The FeoA-like domain-containing protein of Bacillota, from a family associated with ferrous iron transport, presents a chemically mixed site. A binder must accommodate histidine, tyrosine and aliphatic side chains on β-strands, with charged groups and glycine-containing loops alongside. The binder here is a nanobody (VHH). All structures and effects come from a structure prediction model, and real binding may differ.

Target sequence: MSIDGGCLSLISLSDVSTGAYCHIAAVELEGLLRRRILDLGMIPGTLVKCVRRSAAGDPIAFAVRGSTIALRNEDARCIKVYPTN

Starting nanobody: EVQLVESGGGLVKPGGSLRLSCAASGFTLSNYLMAWFRQAPGKEREFVSAIFPDGITNYADSVKGRFTISRDNAKNSLYLQMNSLRAEDTAVYYCARVELGFLTSRGLPPKYWGQGTLVTVSS

Here is the predicted structure of the unmutated complex.
Amino acid sequence: MSIDGGCLSLISLSDVSTGAYCHIAAVELEGLLRRRILDLGMIPGTLVKCVRRSAAGDPIAFAVRGSTIALRNEDARCIKVYPTN
Amino acid sequence: EVQLVESGGGLVKPGGSLRLSCAASGFTLSNYLMAWFRQAPGKEREFVSAIFPDGITNYADSVKGRFTISRDNAKNSLYLQMNSLRAEDTAVYYCARVELGFLTSRGLPPKYWGQGTLVTVSS
């Protein structure tokens, strides 16, 4: 999506390929899950790697600041990121 | 007051090189996501390259391998080295500070822009 003045490419964390890196742009989750995600260091500007996906495709594992966080696809969809290329 | 001032644009032949500079004042450049955008006549402004506070860089596919973004913290300046220039690189180039945010980063334009510097690639 493009806006006035242009923009960086922004995708959902759920769309990051296995093995790929990205930087957190915004966390659009709410409630206790949002709080936990932010407390674990998944904040704007943070580098994240998609480590693996389960055979069912859900949950998805991400490496963040030396920890691994598992997120359901629907929750990862609410985290916007800039893909590293 | 936040200010960004681009320089280094000019007329260059295809295959040539230019180095763009962006002097930042009012903030420490290396603490922010900094980017170059460009706007060709009749087209929307498009992303060229970015450098994150951690030093990792991103490039648009059309410039990857030809352009290099860098910064000099001592001079509080951002640079874009442009090599192997093509006619389609002709545009006004803008330095920008990209705001990162909780719920408001839905592709909103950068809040802080320079005035731009014109690059013309022509025979």
């Amino acid at each position: 999506m493009s806006i006035d003045g242009g923009c960086l490419s922004l995708i959902s964390l759920s769309d990051v390929s296995t093995g790929a890196y990205c930087h957190i742009a915004a966390v659009e989750l709410e409630g206790l899950l949002r709080r936990r995600i932010l407390d674990l260091g998944m904040i704007p500007g943070t580098l994240v790697k998609c480590v693996r996906r389960s055979a069912a495709g859900d949950p998805i594992a991400f490496a963040v600041r030396g920890s691994t966080i598992a997120l359901r696809n629907e929750d990862a969809r609410c985290i916007k990121v800039y893909p590293t290329n | 007051e936040v200010q960004l001032v681009e320089s280094g644009g000019g007329l260059v032949k295809p295959g040539g090189s230019l180095r763009l500079s962006c002097a930042a004042s009012g903030f420490t450049l290396s603490n922010y996501l900094m980017a170059w955008f460009r706007q060709a006549p009749g087209k929307e402004r498009e992303f060229v390259s970015a450098i994150f506070p951690d030093g990792i860089t991103n490039y648009a596919d059309s410039v990857k391998g030809r352009f290099t973004i860098s910064r000099d913290n001592a001079k509080n300046s951002l640079y874009l080295q442009m090599n192997s220039l093509r006619a389609e690189d002709t545009a006004v180039y803008y330095c920008a500070r990209v705001e990162l945010g909780f719920l408001t980063s839905r592709g909103l334009p950068p809040k802080y822009w320079g005035q731009g510097t014109l690059v013309t690639v022509s025979s």

Numbering is sequential along each chain, not by an antibody scheme. Initially, binder Phe52, Asp54 and Ile56 in CDR2 surround target His23, binder Leu33 and Phe47 meet target Leu8, and CDR3 reaches target Ala25 and Glu28. All substitutions are in the binder. Each variant is made from and compared with the reference, the best design so far.

Phe52Gln/Gly107Ile/Pro109Val is strongly disfavored by the calculation. In the reference, Phe52 lies against target His23 and Tyr82, Gly107 grazes target Cys7 and Leu10, and Pro109 meets target Ile3. The variant cannot be placed reliably. Lost aromatic packing is a plausible cause, although replacing glycine and proline could also reshape CDR3.

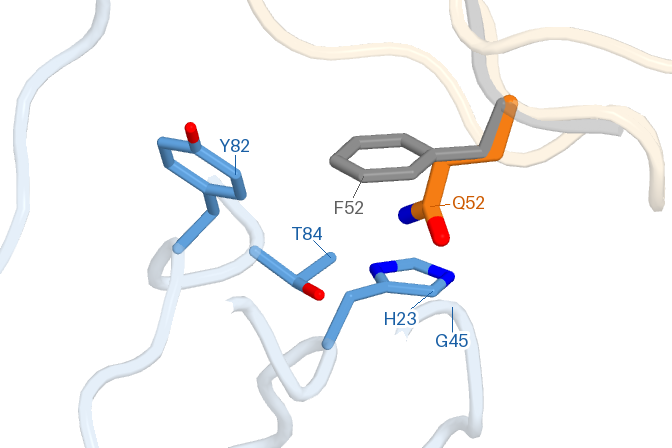
Phe52Gln overlaid on the reference pose, with the old side chain gray, the new one orange, and target His23, Gly45, Tyr82 and Thr84 blue. Throughout, dashed lines are the polar contacts of just the one model drawn; the description keeps to bonds found in a majority of the models.

With Asp54His/Leu100Glu/Gly101Trp, predicted affinity falls sharply. Asp54 originally hydrogen-bonds to target His23, Leu100 contacts target Ala25, Pro44 and Tyr82, and Gly101 pairs with the backbone of target Ala25. No dependable complex emerges. An altered hydrogen-bonding group, charge on a nonpolar patch and bulk beside a backbone pairing could each contribute.

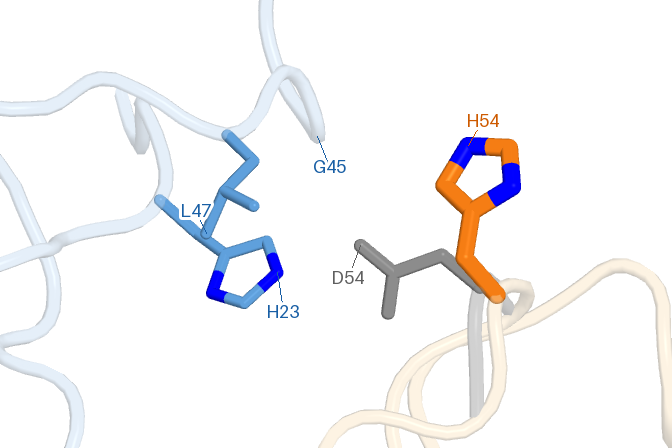
Asp54His overlaid on the reference pose, near target His23, Gly45 and Leu47.

Leu100Gly/Phe102His is predicted to impair binding, and its pose is uncertain. Glycine removes the side chain covering target Ala25, Pro44 and Tyr82 and adds flexibility, whereas Phe102 only brushes target Ala26. Position 100 is therefore the likelier cause, though it is not tested alone.

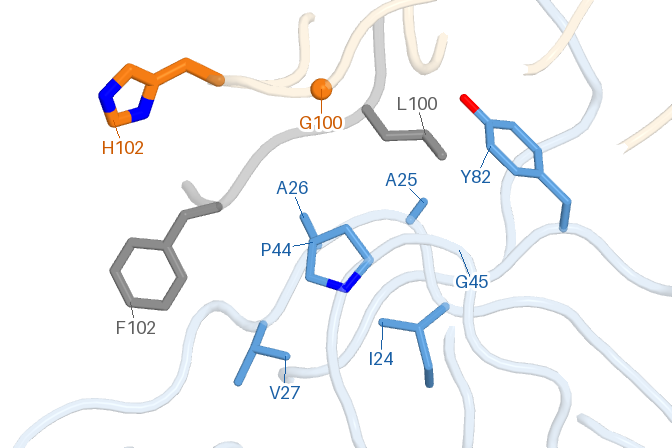
Leu100Gly/Phe102His overlaid on the reference pose, near target Ala25, Ala26, Pro44 and Tyr82.

Phe102Lys is predicted to improve binding and becomes the reference. Phenylalanine makes marginal contact with target Ala26, and lysine similarly skims target Ala25 and Ala26, so the contacts do not explain the gain. A charged side chain may simply suit a position that offers a ring little to pack against.

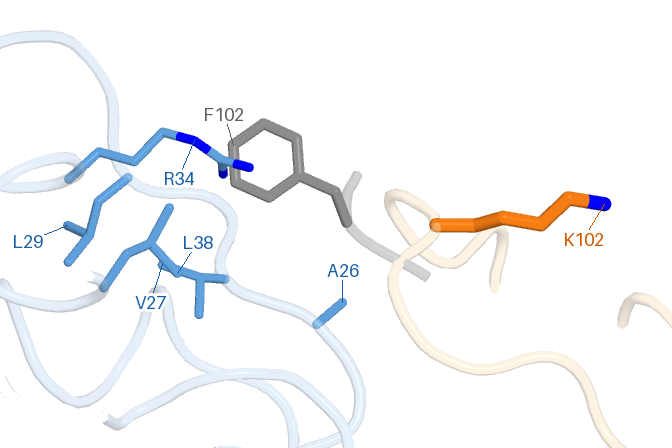
Phe102Lys with target Ala26, Val27, Leu29, Arg34 and Leu38.

Pro109Arg leaves predicted affinity about the same and is not retained. Where proline now only grazes target Ile3, arginine forms a salt bridge with target Asp4 and rests against Cys7. The pose shifts, adding hydrogen bonds from binder Glu44 and Leu108 to the target backbone at Gly5 and Leu8, respectively. The cost of desolvating charges or ordering this loop may offset these additions.

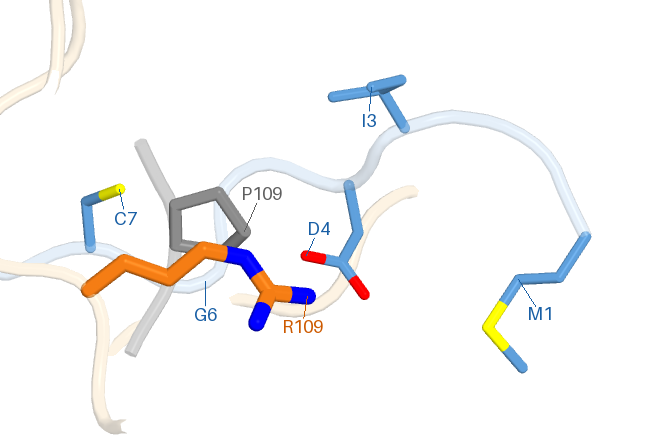
Pro109Arg with target Ile3, Asp4, Gly6 and Cys7.

The calculation disfavors Asn58Gln/Thr104Ser/Leu108Thr. Asn58 hydrogen-bonds to the backbone of target Pro83 and Asn85, but the longer glutamine keeps only the Pro83 bond. In the shifted pose, binder Lys64 also loses its bond to target Asn85. Positions 104 and 108 lack persistent target contacts before and after, which points tentatively to position 58.

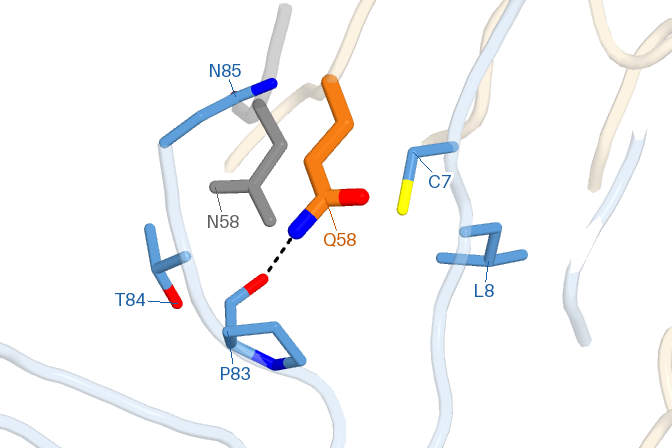
Asn58Gln with target Cys7, Leu8, Pro83, Thr84 and Asn85.

Phe52Leu/Asp54Ser/Arg106Lys is predicted to impair binding severely, and no reliable pose is found. Phe52 and Asp54 both engage target His23 in the reference; leucine lacks the flat ring, and serine may be too short to keep the hydrogen bond. Lysine preserves the positive charge that Arg106 holds near target Lys80, so the CDR2 substitutions seem more likely to be responsible.

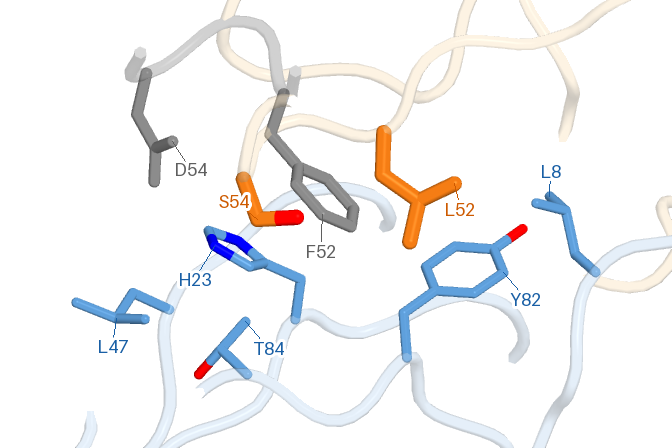
Phe52Leu/Asp54Ser with target Leu8, His23, Leu47, Tyr82 and Thr84.

Predicted affinity falls steeply for Phe52Ser/Leu103Asn. Small polar groups replace the ring lying against target His23 and Tyr82 and the leucine alongside target Glu28. Loss of nonpolar surface is a reasonable inference, but the model settles on no clear arrangement and the two effects cannot be separated.

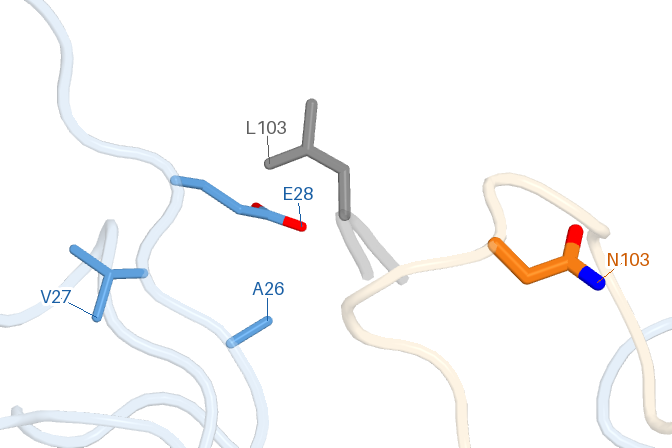
Leu103Asn overlaid on the reference pose, near target Ala26, Val27 and Glu28.

Thr104Ser/Leu108Ser is neither favored nor disfavored by the calculation, so the reference stands. Neither position engages the target consistently, with the old side chains or with serine. This tolerance adds to the suspicion that Asn58Gln accounts for the decline with Asn58Gln/Thr104Ser/Leu108Thr.

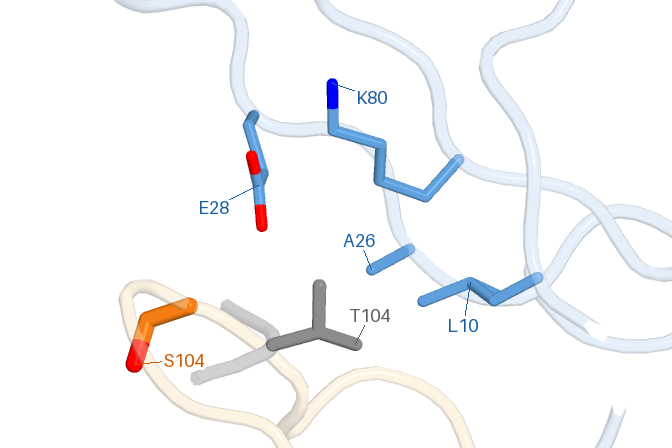
Thr104Ser with target Leu10, Ala26, Glu28 and Lys80.

Leu33Phe/Arg106Gln is disfavored by the calculation. In this reference, Leu33 of CDR1 contacts target Tyr82, and phenylalanine reaches target Leu8 as well. Glutamine removes a like charge near target Lys80 and brushes Cys7. The pose shifts, adding packing by binder Phe37 and Pro109 and rearranging the bond between binder Asn58 and target Asn85. These seemingly helpful contacts leave the decline unexplained.

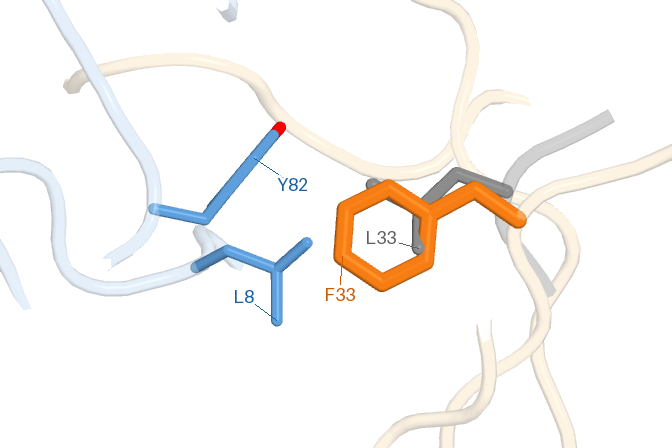
Leu33Phe with target Leu8 and Tyr82.

For Glu99Asp/Lys102Tyr, predicted affinity falls. The shorter aspartate loses a faint contact with target Tyr82, and tyrosine skims only target Ala26. The pose moves, again rearranging the bond from binder Asn58 to target Asn85. The result fits the earlier preference for lysine over an aromatic ring at 102, although Glu99Asp may contribute.

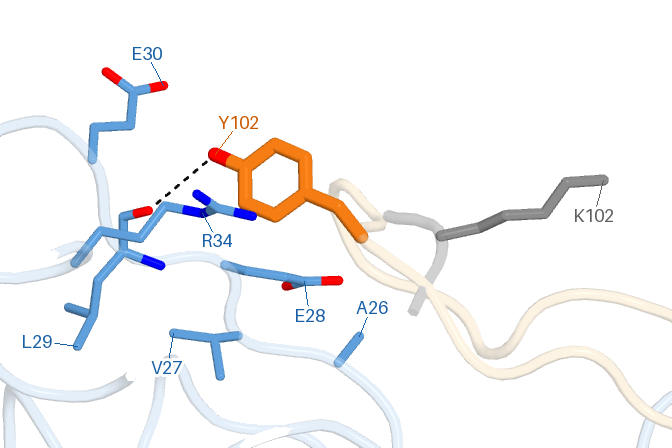
Lys102Tyr with target Ala26, Val27, Glu28, Glu30 and Arg34.

Asn58Gln/Pro109Asp is predicted to impair binding. Glutamine bonds to the target backbone at Pro83 and Thr84 instead of Pro83 and Asn85, while aspartate gives up proline's light contact with target Ile3. Binder Tyr59 and Lys64 both release target Asn85, although binder Phe52 and Leu108 gain packing. Glutamine may fit poorly against the target's C-terminus, but the added negative charge could also matter.

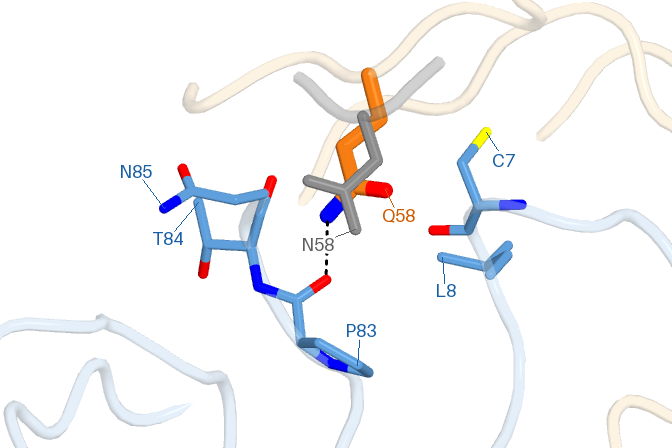
Asn58Gln beside target Leu8, Pro83, Thr84 and Asn85.

With Pro109Ala/Lys111Phe, predicted affinity rises, and both substitutions join Phe102Lys in the reference. Alanine lightly touches target Leu10 and Tyr82 rather than Ile3, and neither residue at 111 makes lasting target contact. As the pose shifts, binder Lys64 loses its bond to target Asn85 and binder Leu100 loosens from target Tyr82. The contacts offer no clear explanation; a change in CDR3 conformation is one possibility.

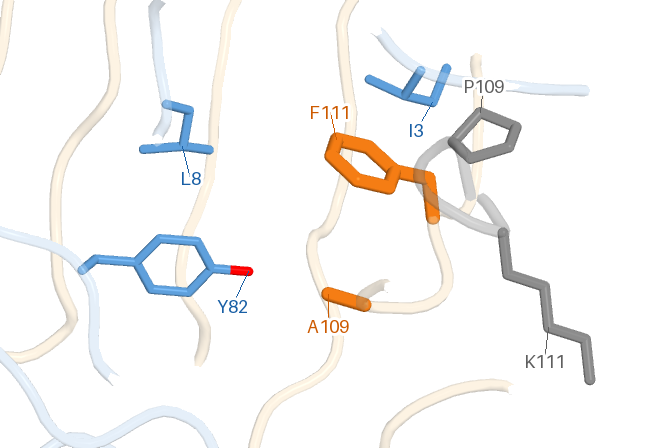
Pro109Ala/Lys111Phe, with the old binder overlaid on the new pose, near target Ile3, Leu8 and Tyr82.

The calculation strongly disfavors Asn58Gln/Leu100Asp/Ala109Asp, which yields no trustworthy pose. In the reference, Asn58 bonds to the target's C-terminal backbone, Leu100 sits loosely over target Ile24, Ala25, Pro44, Gly45 and Tyr82, and Ala109 lies near target Leu10. Two carboxylates in these largely nonpolar surroundings probably carry a desolvation penalty, on top of any cost from glutamine.

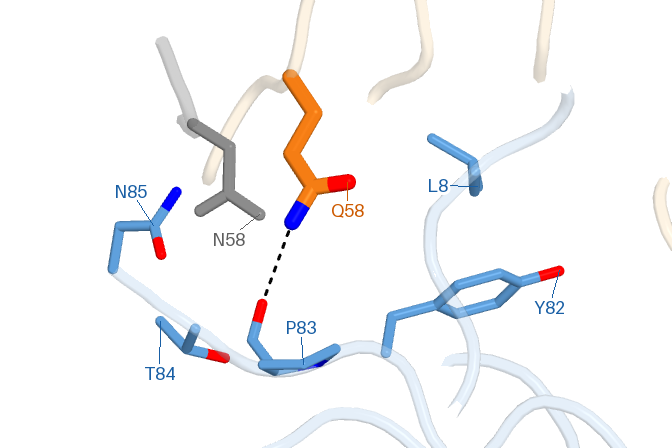
Asn58Gln with target Leu8, Tyr82, Pro83, Thr84 and Asn85.

Predicted affinity falls with Asn58Lys/Leu103Ile. Lysine keeps the backbone bond to target Pro83 but exchanges target Asn85 for Cys7, and binder Tyr59 loses its bond to target Asn85. Leu103 now contacts target Leu10, Ala26, Glu28 and Lys80, and the β-branched isoleucine misses Glu28. Either substitution could outweigh the new packing of binder Phe37 against target Leu8.

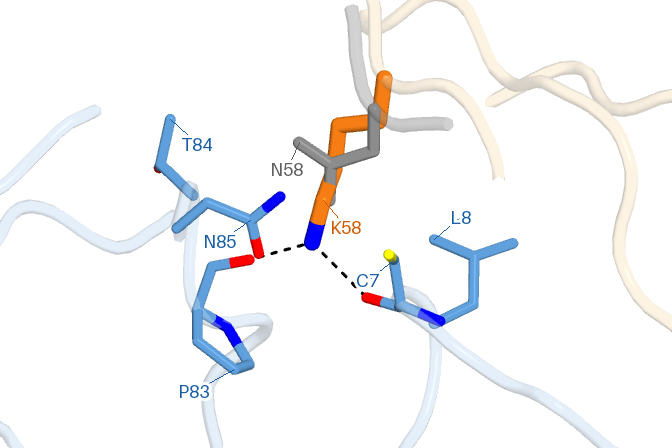
Asn58Lys with target Cys7, Leu8, Pro83, Thr84 and Asn85.

Asn58Ile/Val98Ile/Leu108Ser is favored by the calculation and becomes the reference. Ile58 trades asparagine's hydrogen bonds for packing against target Leu8, while still contacting Thr84. Positions 98 and 108 keep their marginal contacts. Binder Phe52 gains target Thr84 and binder Asp61 gains target Gly5, whereas the Tyr59 bond to target Asn85 is lost and so appears dispensable. Nonpolar packing at 58 plausibly helps, but no variant isolates it.

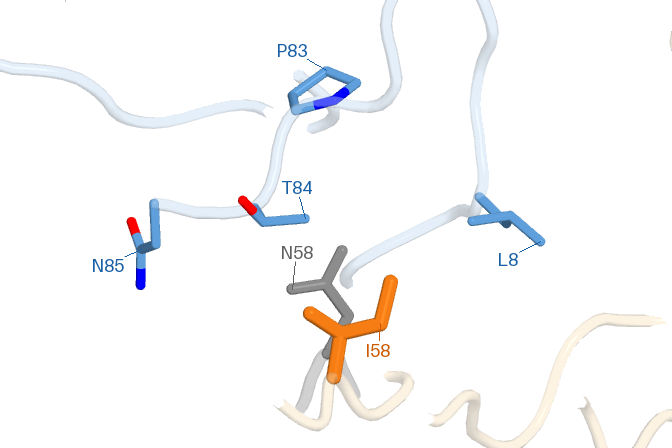
Asn58Ile with target Leu8, Pro83, Thr84 and Asn85.

The best design overall carries Asn58Ile/Val98Ile/Phe102Lys/Leu108Ser/Pro109Ala/Lys111Phe. The calculation strongly favors it over the starting nanobody and models its interface with confidence.

Final sequence: EVQLVESGGGLVKPGGSLRLSCAASGFTLSNYLMAWFRQAPGKEREFVSAIFPDGITIYADSVKGRFTISRDNAKNSLYLQMNSLRAEDTAVYYCARIELGKLTSRGSAPFYWGQGTLVTVSS

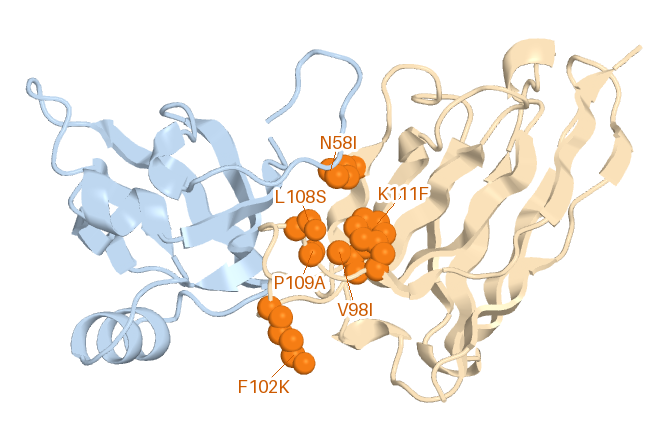
The final complex, with the target pale blue, the binder pale orange, and side chains that differ from the start as orange spheres.

The predictions favor a largely nonpolar interface with a few well-placed hydrogen bonds. In CDR2, aromatic Phe52 covers target His23, Tyr82 and Thr84, Asp54 hydrogen-bonds to target His23, and aliphatic Ile56 and Ile58 reach target Leu47 and Leu8, respectively. Binder Leu33 and Phe47 also enclose target Leu8, while binder Leu103 spans target Leu10, Ala26, Glu28 and Lys80. Backbone bonds link binder Gly101 to target Ala25 and binder Asp61 to target Gly5. At the periphery, lysine is preferred to phenylalanine at 102, the only gain traced to a single substitution.

On the evidence of combined substitutions, the changes to avoid are removing the ring at 52, replacing Asp54 or Leu103, placing glutamine or lysine at 58, putting an acid or glycine at 100, and adding bulk at 101. Additional contacts, including a salt bridge to the target's N-terminal loop, do not by themselves raise predicted affinity.